The target was a phosphoesterase from Bacteroidota.

Target sequence: MKNIVLLSDTHGYWDERITAYLEEADELWHGGDIGELHLEALVPKHVHVRAVYGNIDDEKMRHRYPEYQHFHLEGLKFTLVHIAGMPPRYAKGVKAVLKREQPDWLVCGHSHICRVQKDADLGLLYVNPGAAGRKGFHRVRTLMRFRLDAGKVSNMQVIELGLRAAPTPELLEG

Starting minibinder sequence: MTKLEKYKEKALKEFKKEYKKEYGKEHSSSVLDEMSEDLVDYMVEFIEQVIPDATDKEIEEIIEYFKEVIKKQ

Co-folded model of the target and the binder:
């Protein structure tokens, strides 16, 4: 059994509540666009980190994290990549990777749109946790958490961390 | 990209209208305009990365799709 926290598109912003969720997690998966963050310094020592780089990440980050992660965990196969498109229309080159790797899940970021969708043609689950950071067009910052056990997923939740931007401060009215 | 530039202006106008309609009591126009510009940038990247040969009709459908994304946030 493994408890996973999945997030993406932090863009250099780390909400402290993420650390609280990680205390009970076995792994953190980061979908890319990490920004100016040192993930290993922010994440509890017991938590295994899996991350990919995104389009805003610099050369140092791209040397630290790959474009793709392919891995097995709890009887399932995963592909993690930042830019995937969305079913049924995948980004250039992604569909060929998926046909070769045949993952059970495709996990991605980039769109800042939280979405879970089955692709019956490829036989996979498409998972995007939305954006956890304060840059972009999303209204609400999100992360996901779930449990993996012997080929099964349970307790899948979307956690809302708050608004992407603070409400306009004309709120000094009583 | 010239065709896509025409649609960027249309999309920005429509996204600004939709953001103001849906969230104008939550955020200032400057914040909502920034979010609209970010969404146009993402839409352009999506078209280039996913459907670079999109027809005019397909681009208009994509604009309508992202208007629904705004509404559902």
């Amino acid at each position: 059994m493994k408890n996973i926290v999945l997030l993406s598109d932090t863009h250099g912003y780390w909400d402290e509540r993420i650390t609280a969720y990680l205390e009970e997690a076995d792994e953190l998966w980061h979908g890319g666009d990490i920004g100016e963050l040192h993930l290993e310094a922010l994440v509890p020592k017991h938590v295994h980190v899996r991350a990919v780089y995104g389009n805003i990440d610099d050369e140092k980050m791209r040397h630290r994290y790959p474009e793709y992660q392919h891995f097995h965990l709890e009887g399932l196969k995963f592909t993690l990549v930042h830019i995937a498109g969305m079913p049924p229309r995948y980004a250039k080159g992604v569909k060929a990777v998926l046909k070769r790797e045949q993952p059970d899940w495709l996990v991605c970021g980039h769109s800042h749109i939280c979405r879970v969708q089955k692709d019956a043609d490829l036989g996979l689950l498409y998972v995007n946790p939305g954006a956890a950071g304060r840059k972009g067009f999303h209204r609400v910052r999100t992360l996901m958490r779930f449990r993996l056990d012997a080929g099964k997923v349970s307790n899948m939740q979307v956690i809302e961390l708050g608004l992407r931007a603070a409400p306009t401060p004309e709120l000094l009215e009583g | 990209m010239t065709k896509l530039e025409k649609y960027k202006e249309k999309a920005l106008k429509e996204f600004k209208k939709e953001y103001k309609k849906e969230y104008g009591k939550e955020h200032s126009s400057s914040v909502l305009d920034e979010m609209s510009e970010d969404l146009v940038d993402y839409m352009v990247e999506f078209i280039e990365q996913v459907i670079p040969d999109a027809t005019d009709k397909e681009i208009e459908e994509i604009i309508e799709y992202f208007k629904e994304v705004i509404k559902k946030q």

All structures and effects on binding described here were computed by a predictive model, and none were measured.

## Design 1: E34, E45 and Q49

Changing the binder's E34→D, E45→T and Q49→M reduced predicted binding. E34 had formed a salt bridge with target R164, E45 a hydrogen bond with target H110, and Q49 a backbone hydrogen bond with target K92. Shorter side chains at 34 and 45 may have fallen short of their partners, but the variant could not be placed reliably. The starting sequence remained the working design.

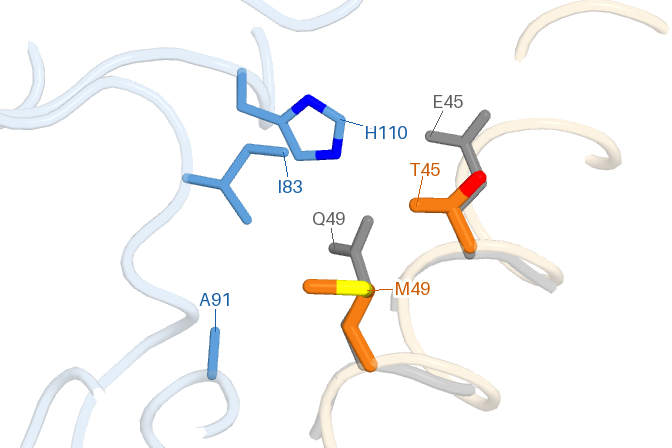
Q49→M and E45→T near target I83, A91 and H110, with old side chains in gray, new ones in orange and target residues in blue. Each close-up shows one of several predicted models, with close polar atoms joined by dashes; only those that persist from model to model count as bonds in the text.

## Design 2: S28, V31 and E58

Together, S28→Y, V31→L and E58→P were predicted to destabilize the complex greatly. Loop residue S28 had rested against target T168, V31 had grazed target A165, and E58 had paired with target R89. Proline removed that charge and may have disturbed helix 3, though the new binding geometry was too uncertain to tell.

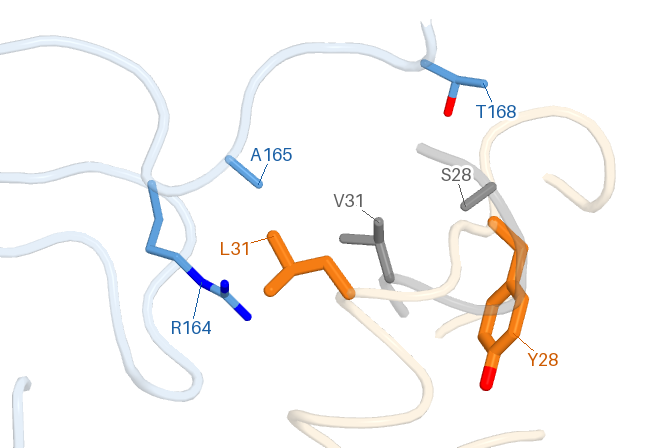
V31→L and S28→Y near target R164, A165 and T168, with the variant overlaid on the earlier pose.

## Design 3: S28, I51 and Y65

With S28→L, I51→E and Y65→K, predicted binding fell. I51 had leaned on target R89, while Y65 had touched target M86 and hydrogen-bonded to target R115. Lysine would give up the ring and bring a positive charge near that arginine, a possible cause that the unreliable model could not confirm.

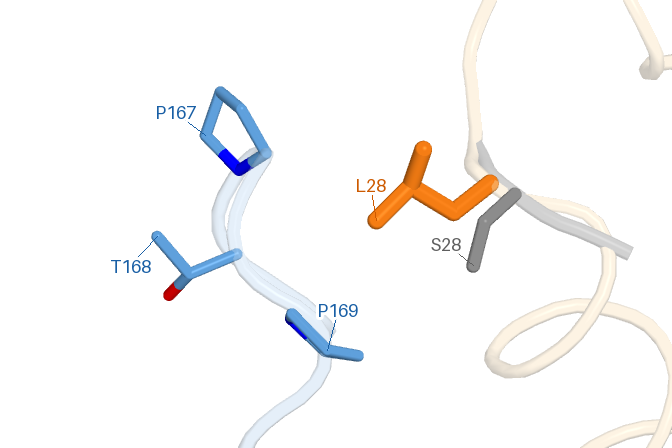
S28→L near target P167, T168 and P169.

## Design 4: E26, D38 and I51

Predicted binding dropped sharply with E26→Y, D38→T and I51→Q. These changes replaced an acid paired with target R139, a helix 2 residue lying against target G136 and F137, and the hydrophobic neighbor of target R89. No dependable arrangement emerged to show which mattered.

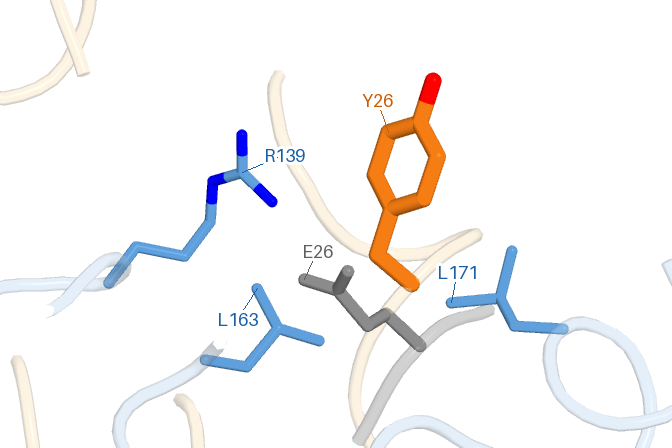
E26→Y near target R139, L163 and L171.

## Design 5: E34 and V69

The pair E34→F and V69→I was predicted to destabilize the complex severely. Phenylalanine could not keep the salt bridge to target R164, whereas isoleucine added only a methylene group beside target I113. The lost charge seemed the likelier cause, although the variant's position was unresolved.

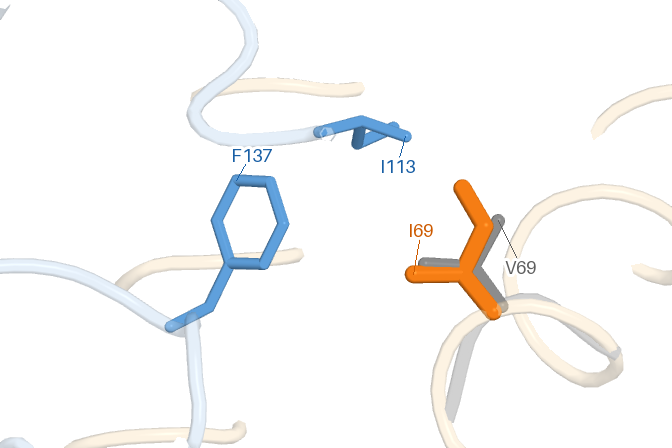
V69→I near target I113 and F137, with the variant overlaid on the earlier pose.

## Design 6: E45

On its own, E45→H improved predicted binding. The glutamate in helix 2 had hydrogen-bonded to target H110, while histidine only brushed H110 and target N55. These contacts did not explain the gain, but that hydrogen bond was evidently dispensable. This became the working design.

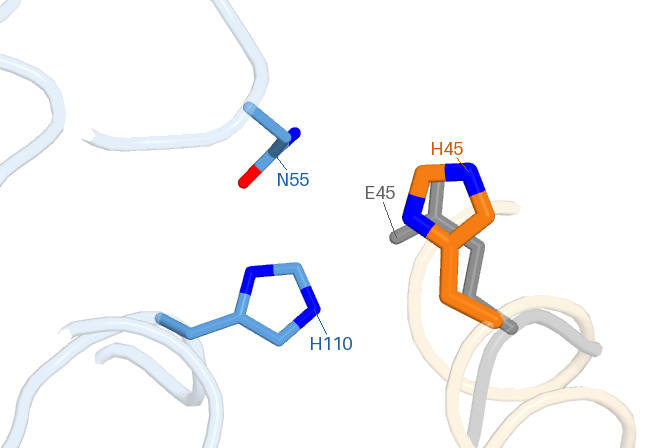
E45→H near target N55 and H110.

## Design 7: L39, Y42 and E48

Combining L39→D, Y42→Q and E48→D greatly reduced predicted binding. L39 had sat against target F137, and the Y42 ring had spanned target M86, H110, S111 and F137. E48 had no consistent partner. The variant lacked a trustworthy fit, plausibly because polar groups were poor substitutes for the nonpolar surface around F137.

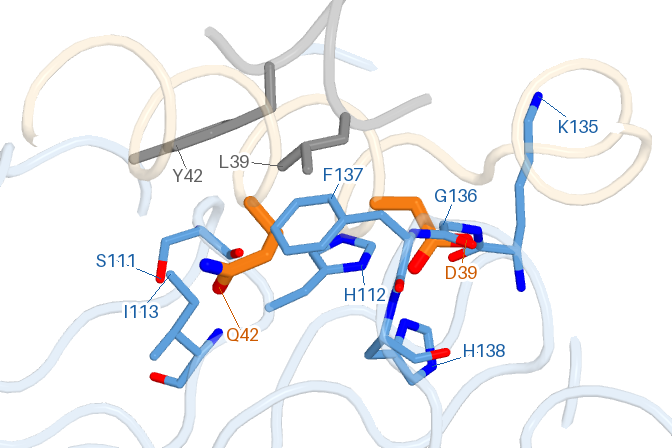
Y42→Q and L39→D near target S111, H112, G136 and F137, with the variant overlaid on the earlier pose.

## Design 8: D38 and Y42

D38→N with Y42→F left predicted binding essentially unchanged. Asparagine kept the hydrogen bond to the backbone of target G136 but lost the salt bridge to target R164. Phenylalanine preserved the tyrosine's contacts, suggesting that the ring mattered more than its hydroxyl. The working design stayed as it was.

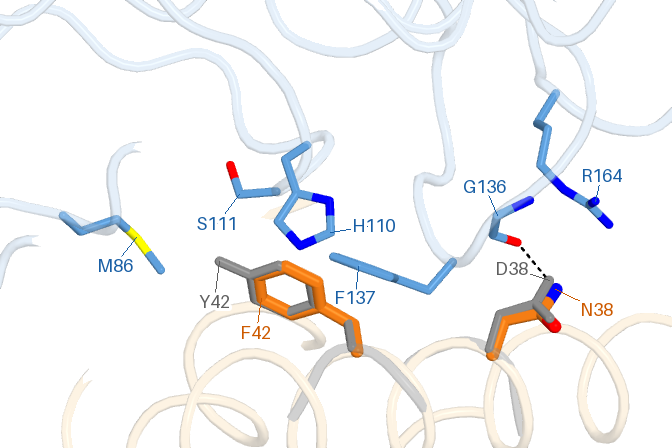
Y42→F and D38→N near target M86, H110, S111, G136, F137 and R164.

## Design 9: H27, M35 and D38

The changes H27→I, M35→Q and D38→F were predicted to destabilize the complex strongly. H27 had touched target A165, and M35 had lain against target F137 and R139. Unlike asparagine, phenylalanine at 38 could offer no side-chain hydrogen bond to target G136. That loss or a more polar residue 35 may have hurt, but the modelled placement was uncertain.

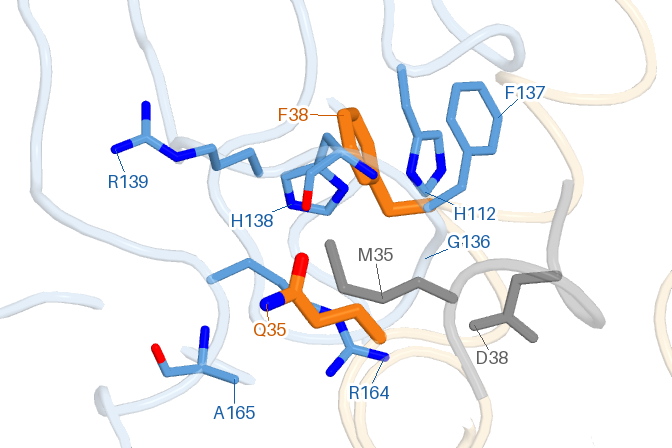
D38→F and M35→Q near target G136, F137, R139 and R164, with the variant overlaid on the earlier pose.

## Design 10: E26 and H27

Predicted binding improved with E26→V and H27→F. At the end of helix 1, valine gave up the salt bridge to target R139 but kept the contact with target L163 and the backbone hydrogen bond to target T168. Where histidine had met only target A165, phenylalanine also reached R139 and L163.

Elsewhere, binder K25 gained a backbone hydrogen bond to T168 and binder D38 paired with target K135, while binder E58 lost its pairing with target R89. Broader nonpolar contact probably outweighed the losses. Both changes entered the working design.

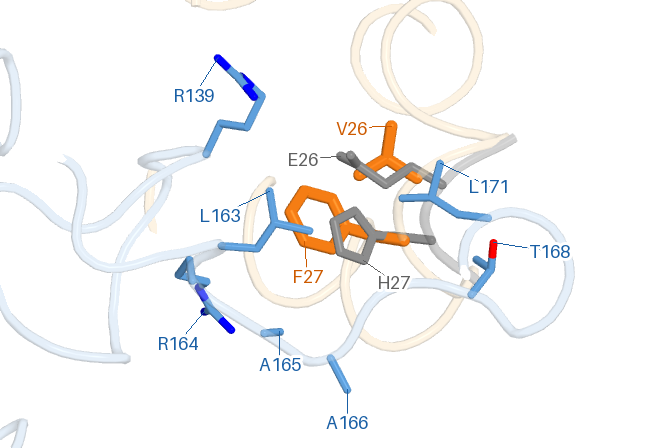
H27→F and E26→V near target R139, L163, A165 and T168.

## Design 11: L39, V50 and I51

Introducing L39→F, V50→I and I51→M reduced predicted binding substantially. Residue 39 still met target F137, residue 50 still met target R89 and A91, and methionine engaged R89 more fully. However, binder Q49 lost its contacts with target I83 and K92, and binder D38 its salt bridge to target K135. Extra bulk may have shifted helix 2.

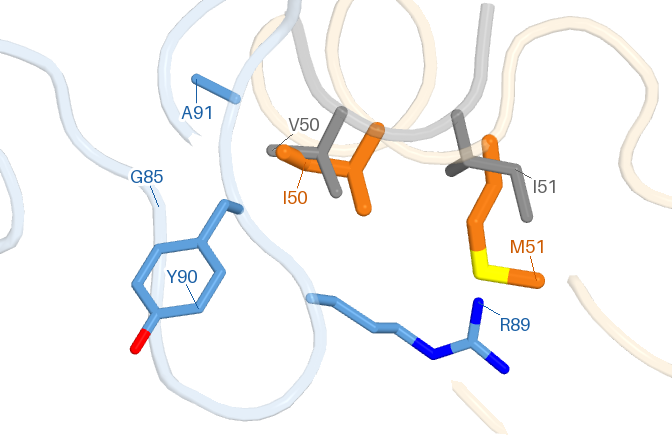
V50→I and I51→M near target G85, R89, Y90 and A91.

## Design 12: V26 and F27

V26→H and F27→E caused a large fall in predicted binding. Glutamate formed a salt bridge with target R139, which histidine only grazed. The pair's contacts with target L163 and A165 vanished, as did the backbone bonds from binder residues 25 and 26 to target T168. This patch appeared to favor nonpolar coverage over charge pairing.

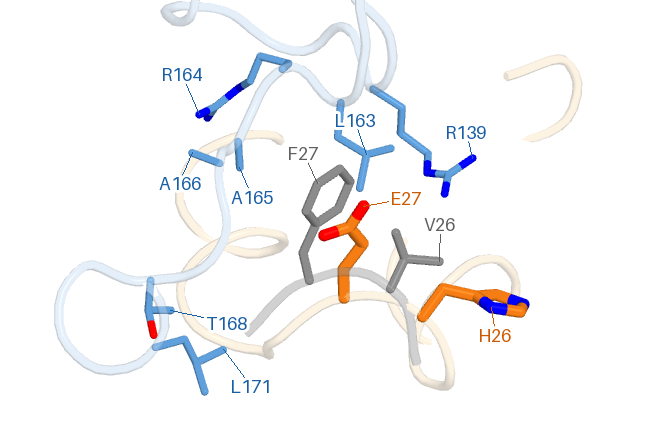
F27→E and V26→H near target R139, L163, A165 and T168.

## Design 13: Y42, H45 and Q49

The combination of Y42→F, H45→D and Q49→R was predicted to stabilize the complex. F42 kept the ring contacts with target H110, S111 and F137. Aspartate hydrogen-bonded to H110, while arginine gave up the glutamine's bond to it but retained the contacts with target I83 and K92. Binder F46 also came against target M86.

Residues 45 and 49 lie a helical turn apart, so their opposite charges might have steadied helix 2. No single change could be credited, and all were carried forward.

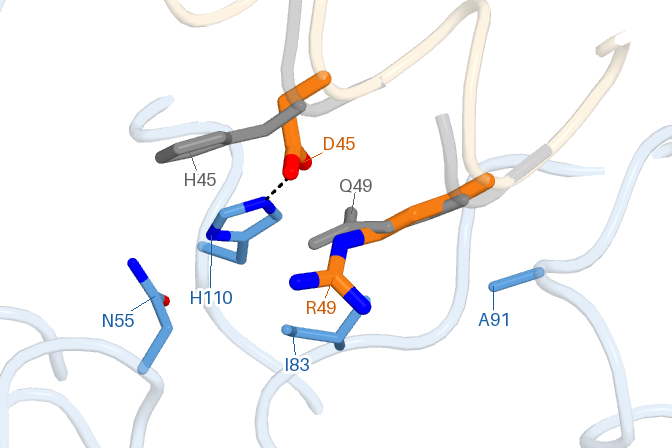
Q49→R and H45→D near target N55, I83, A91 and H110.

## Design 14: F46 and V50

With F46→V and V50→M, the complex was predicted to be less stable. Valine lost the phenylalanine's contact with target M86, presumably for lack of reach. Methionine added target G85 to the neighbors of residue 50, but binder R49 lost its backbone bond to target K92. The working design was kept.

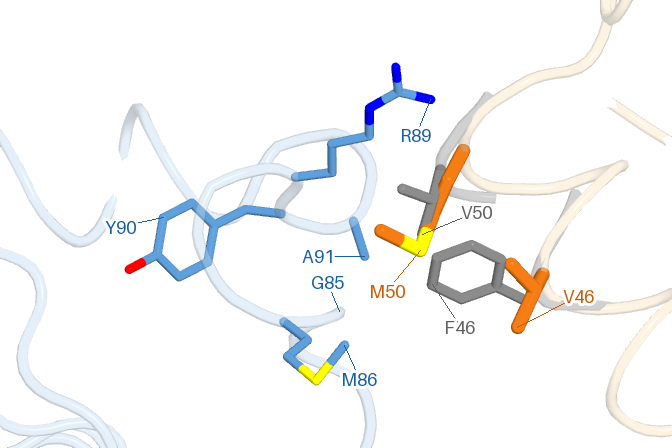
V50→M and F46→V near target G85, M86, R89, Y90 and A91.

## Design 15: E34 and F66

E34→Q and F66→I reduced predicted binding steeply. Glutamine matched the glutamate's size but lacked the charge for a salt bridge with target R164. F66 had only skimmed target I113, though it may have supported the binder's fold. Without a credible structure, the effects could not be separated.

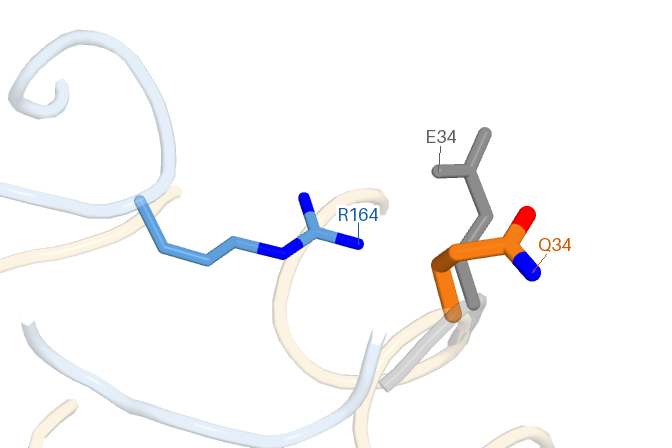
E34→Q near target R164.

## Design 16: Y19, V40 and V69

Predicted binding rose with Y19→F, V40→A and V69→I. Residue 19 lost its hydrogen bond to the backbone of target F137, and residue 40 had no stable target contact before or after. Isoleucine stayed against target I113, binder F66 gained a contact with target M86, and binder Q73 lost its bond to the backbone of target R139.

Helix 3 may have fitted more snugly, though the contacts gave no clear explanation. All the changes joined the working design, and the tolerance for I69 pointed further toward E34→F as the problem in design 5.

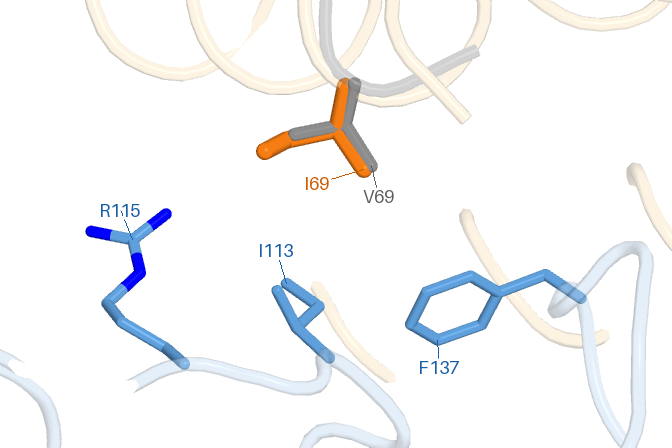
V69→I near target I113, R115 and F137.

## Design 17: Y23, F27 and V50

Y23→R, F27→W and V50→L were together predicted to destabilize the complex. Arginine added a hydrogen bond to the backbone of target F137, and tryptophan reached target P167 and bonded to the backbone of target A165 and A166. Yet binder V26 left target L163, binder V31 left A165, and residue 50 traded target Y90 for G85. The new bonds may not have repaid the disturbed packing, or the positive charge placed beside target R139.

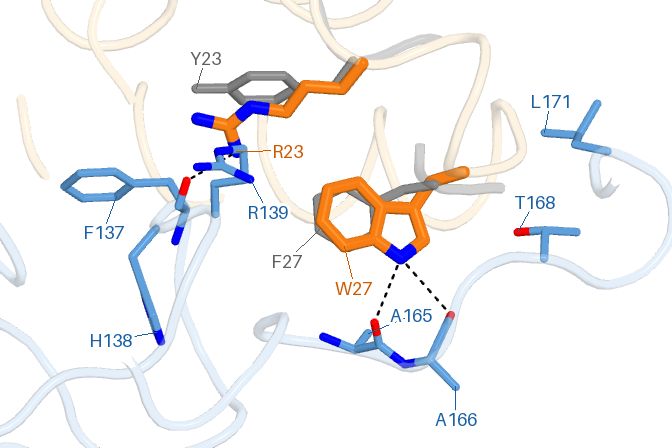
F27→W and Y23→R near target F137, R139, A165 and A166.

## Design 18: F19, R49 and I69

The changes F19→M, R49→F and I69→V reduced predicted binding. Each new residue kept its predecessor's partners: target F137 for 19, target I83 and K92 for 49, and target I113 for 69. Binder D45, however, lost its hydrogen bond to target H110, perhaps because R49 had helped orient it.

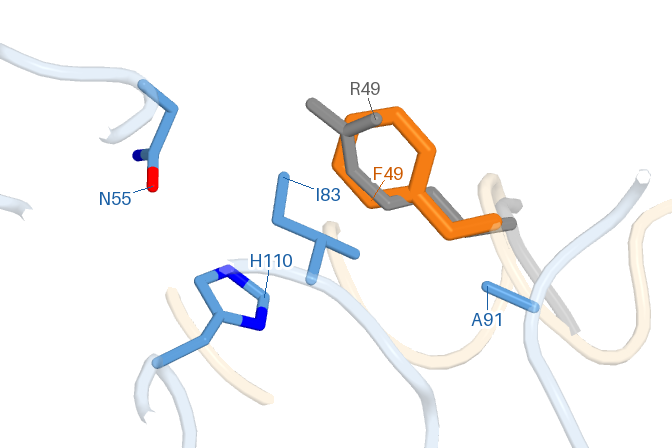
R49→F near target N55, I83, A91 and H110.

## What this target wants

Design 16 was the best overall, with a confidently modelled interface and much better predicted binding than the start. It carried Y19→F, E26→V, H27→F, V40→A, Y42→F, E45→D, Q49→R and V69→I.

Final sequence: MTKLEKYKEKALKEFKKEFKKEYGKVFSSSVLDEMSEDLADFMVDFIERVIPDATDKEIEEIIEYFKEIIKKQ

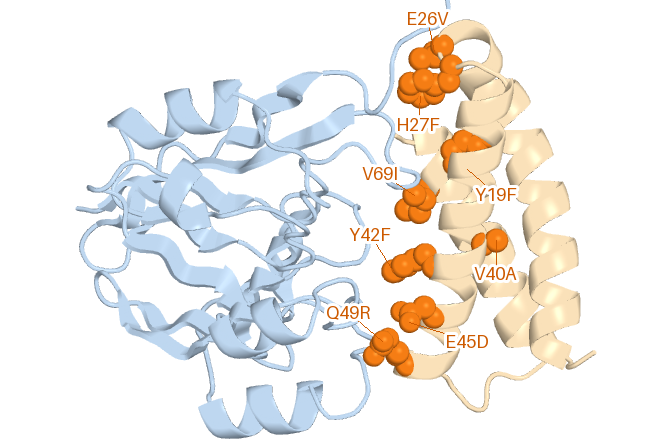
The final complex, with the target in pale blue, the binder in pale orange and side chains that differ from the start as orange spheres.

The predictions favored a nonpolar center on helix 2: binder M35, L39 and an aromatic ring at 42 around target F137, with F46 against target M86. At one edge, they favored V26 and F27 over target L163, A165 and R139, with backbone bonds to T168. On helix 3, Y65, F66 and I69 met target R115, M86 and I113, respectively.

The preferred polar residues were glutamate at binder position 34 for target R164 and a small hydrogen-bonding residue at 38 for target G136. Near target H110, histidine at 45 beat glutamate, and the best design used D45 alongside R49.

Predicted binding fell in every design that replaced E34, enlarged V50, put polar residues at 35 or 39, or removed the ring at 42 or 46. These changes always came with others, so they are cautions rather than isolated effects. Overall, the predictions favored preserving close nonpolar packing over adding hydrogen bonds or salt bridges at its expense.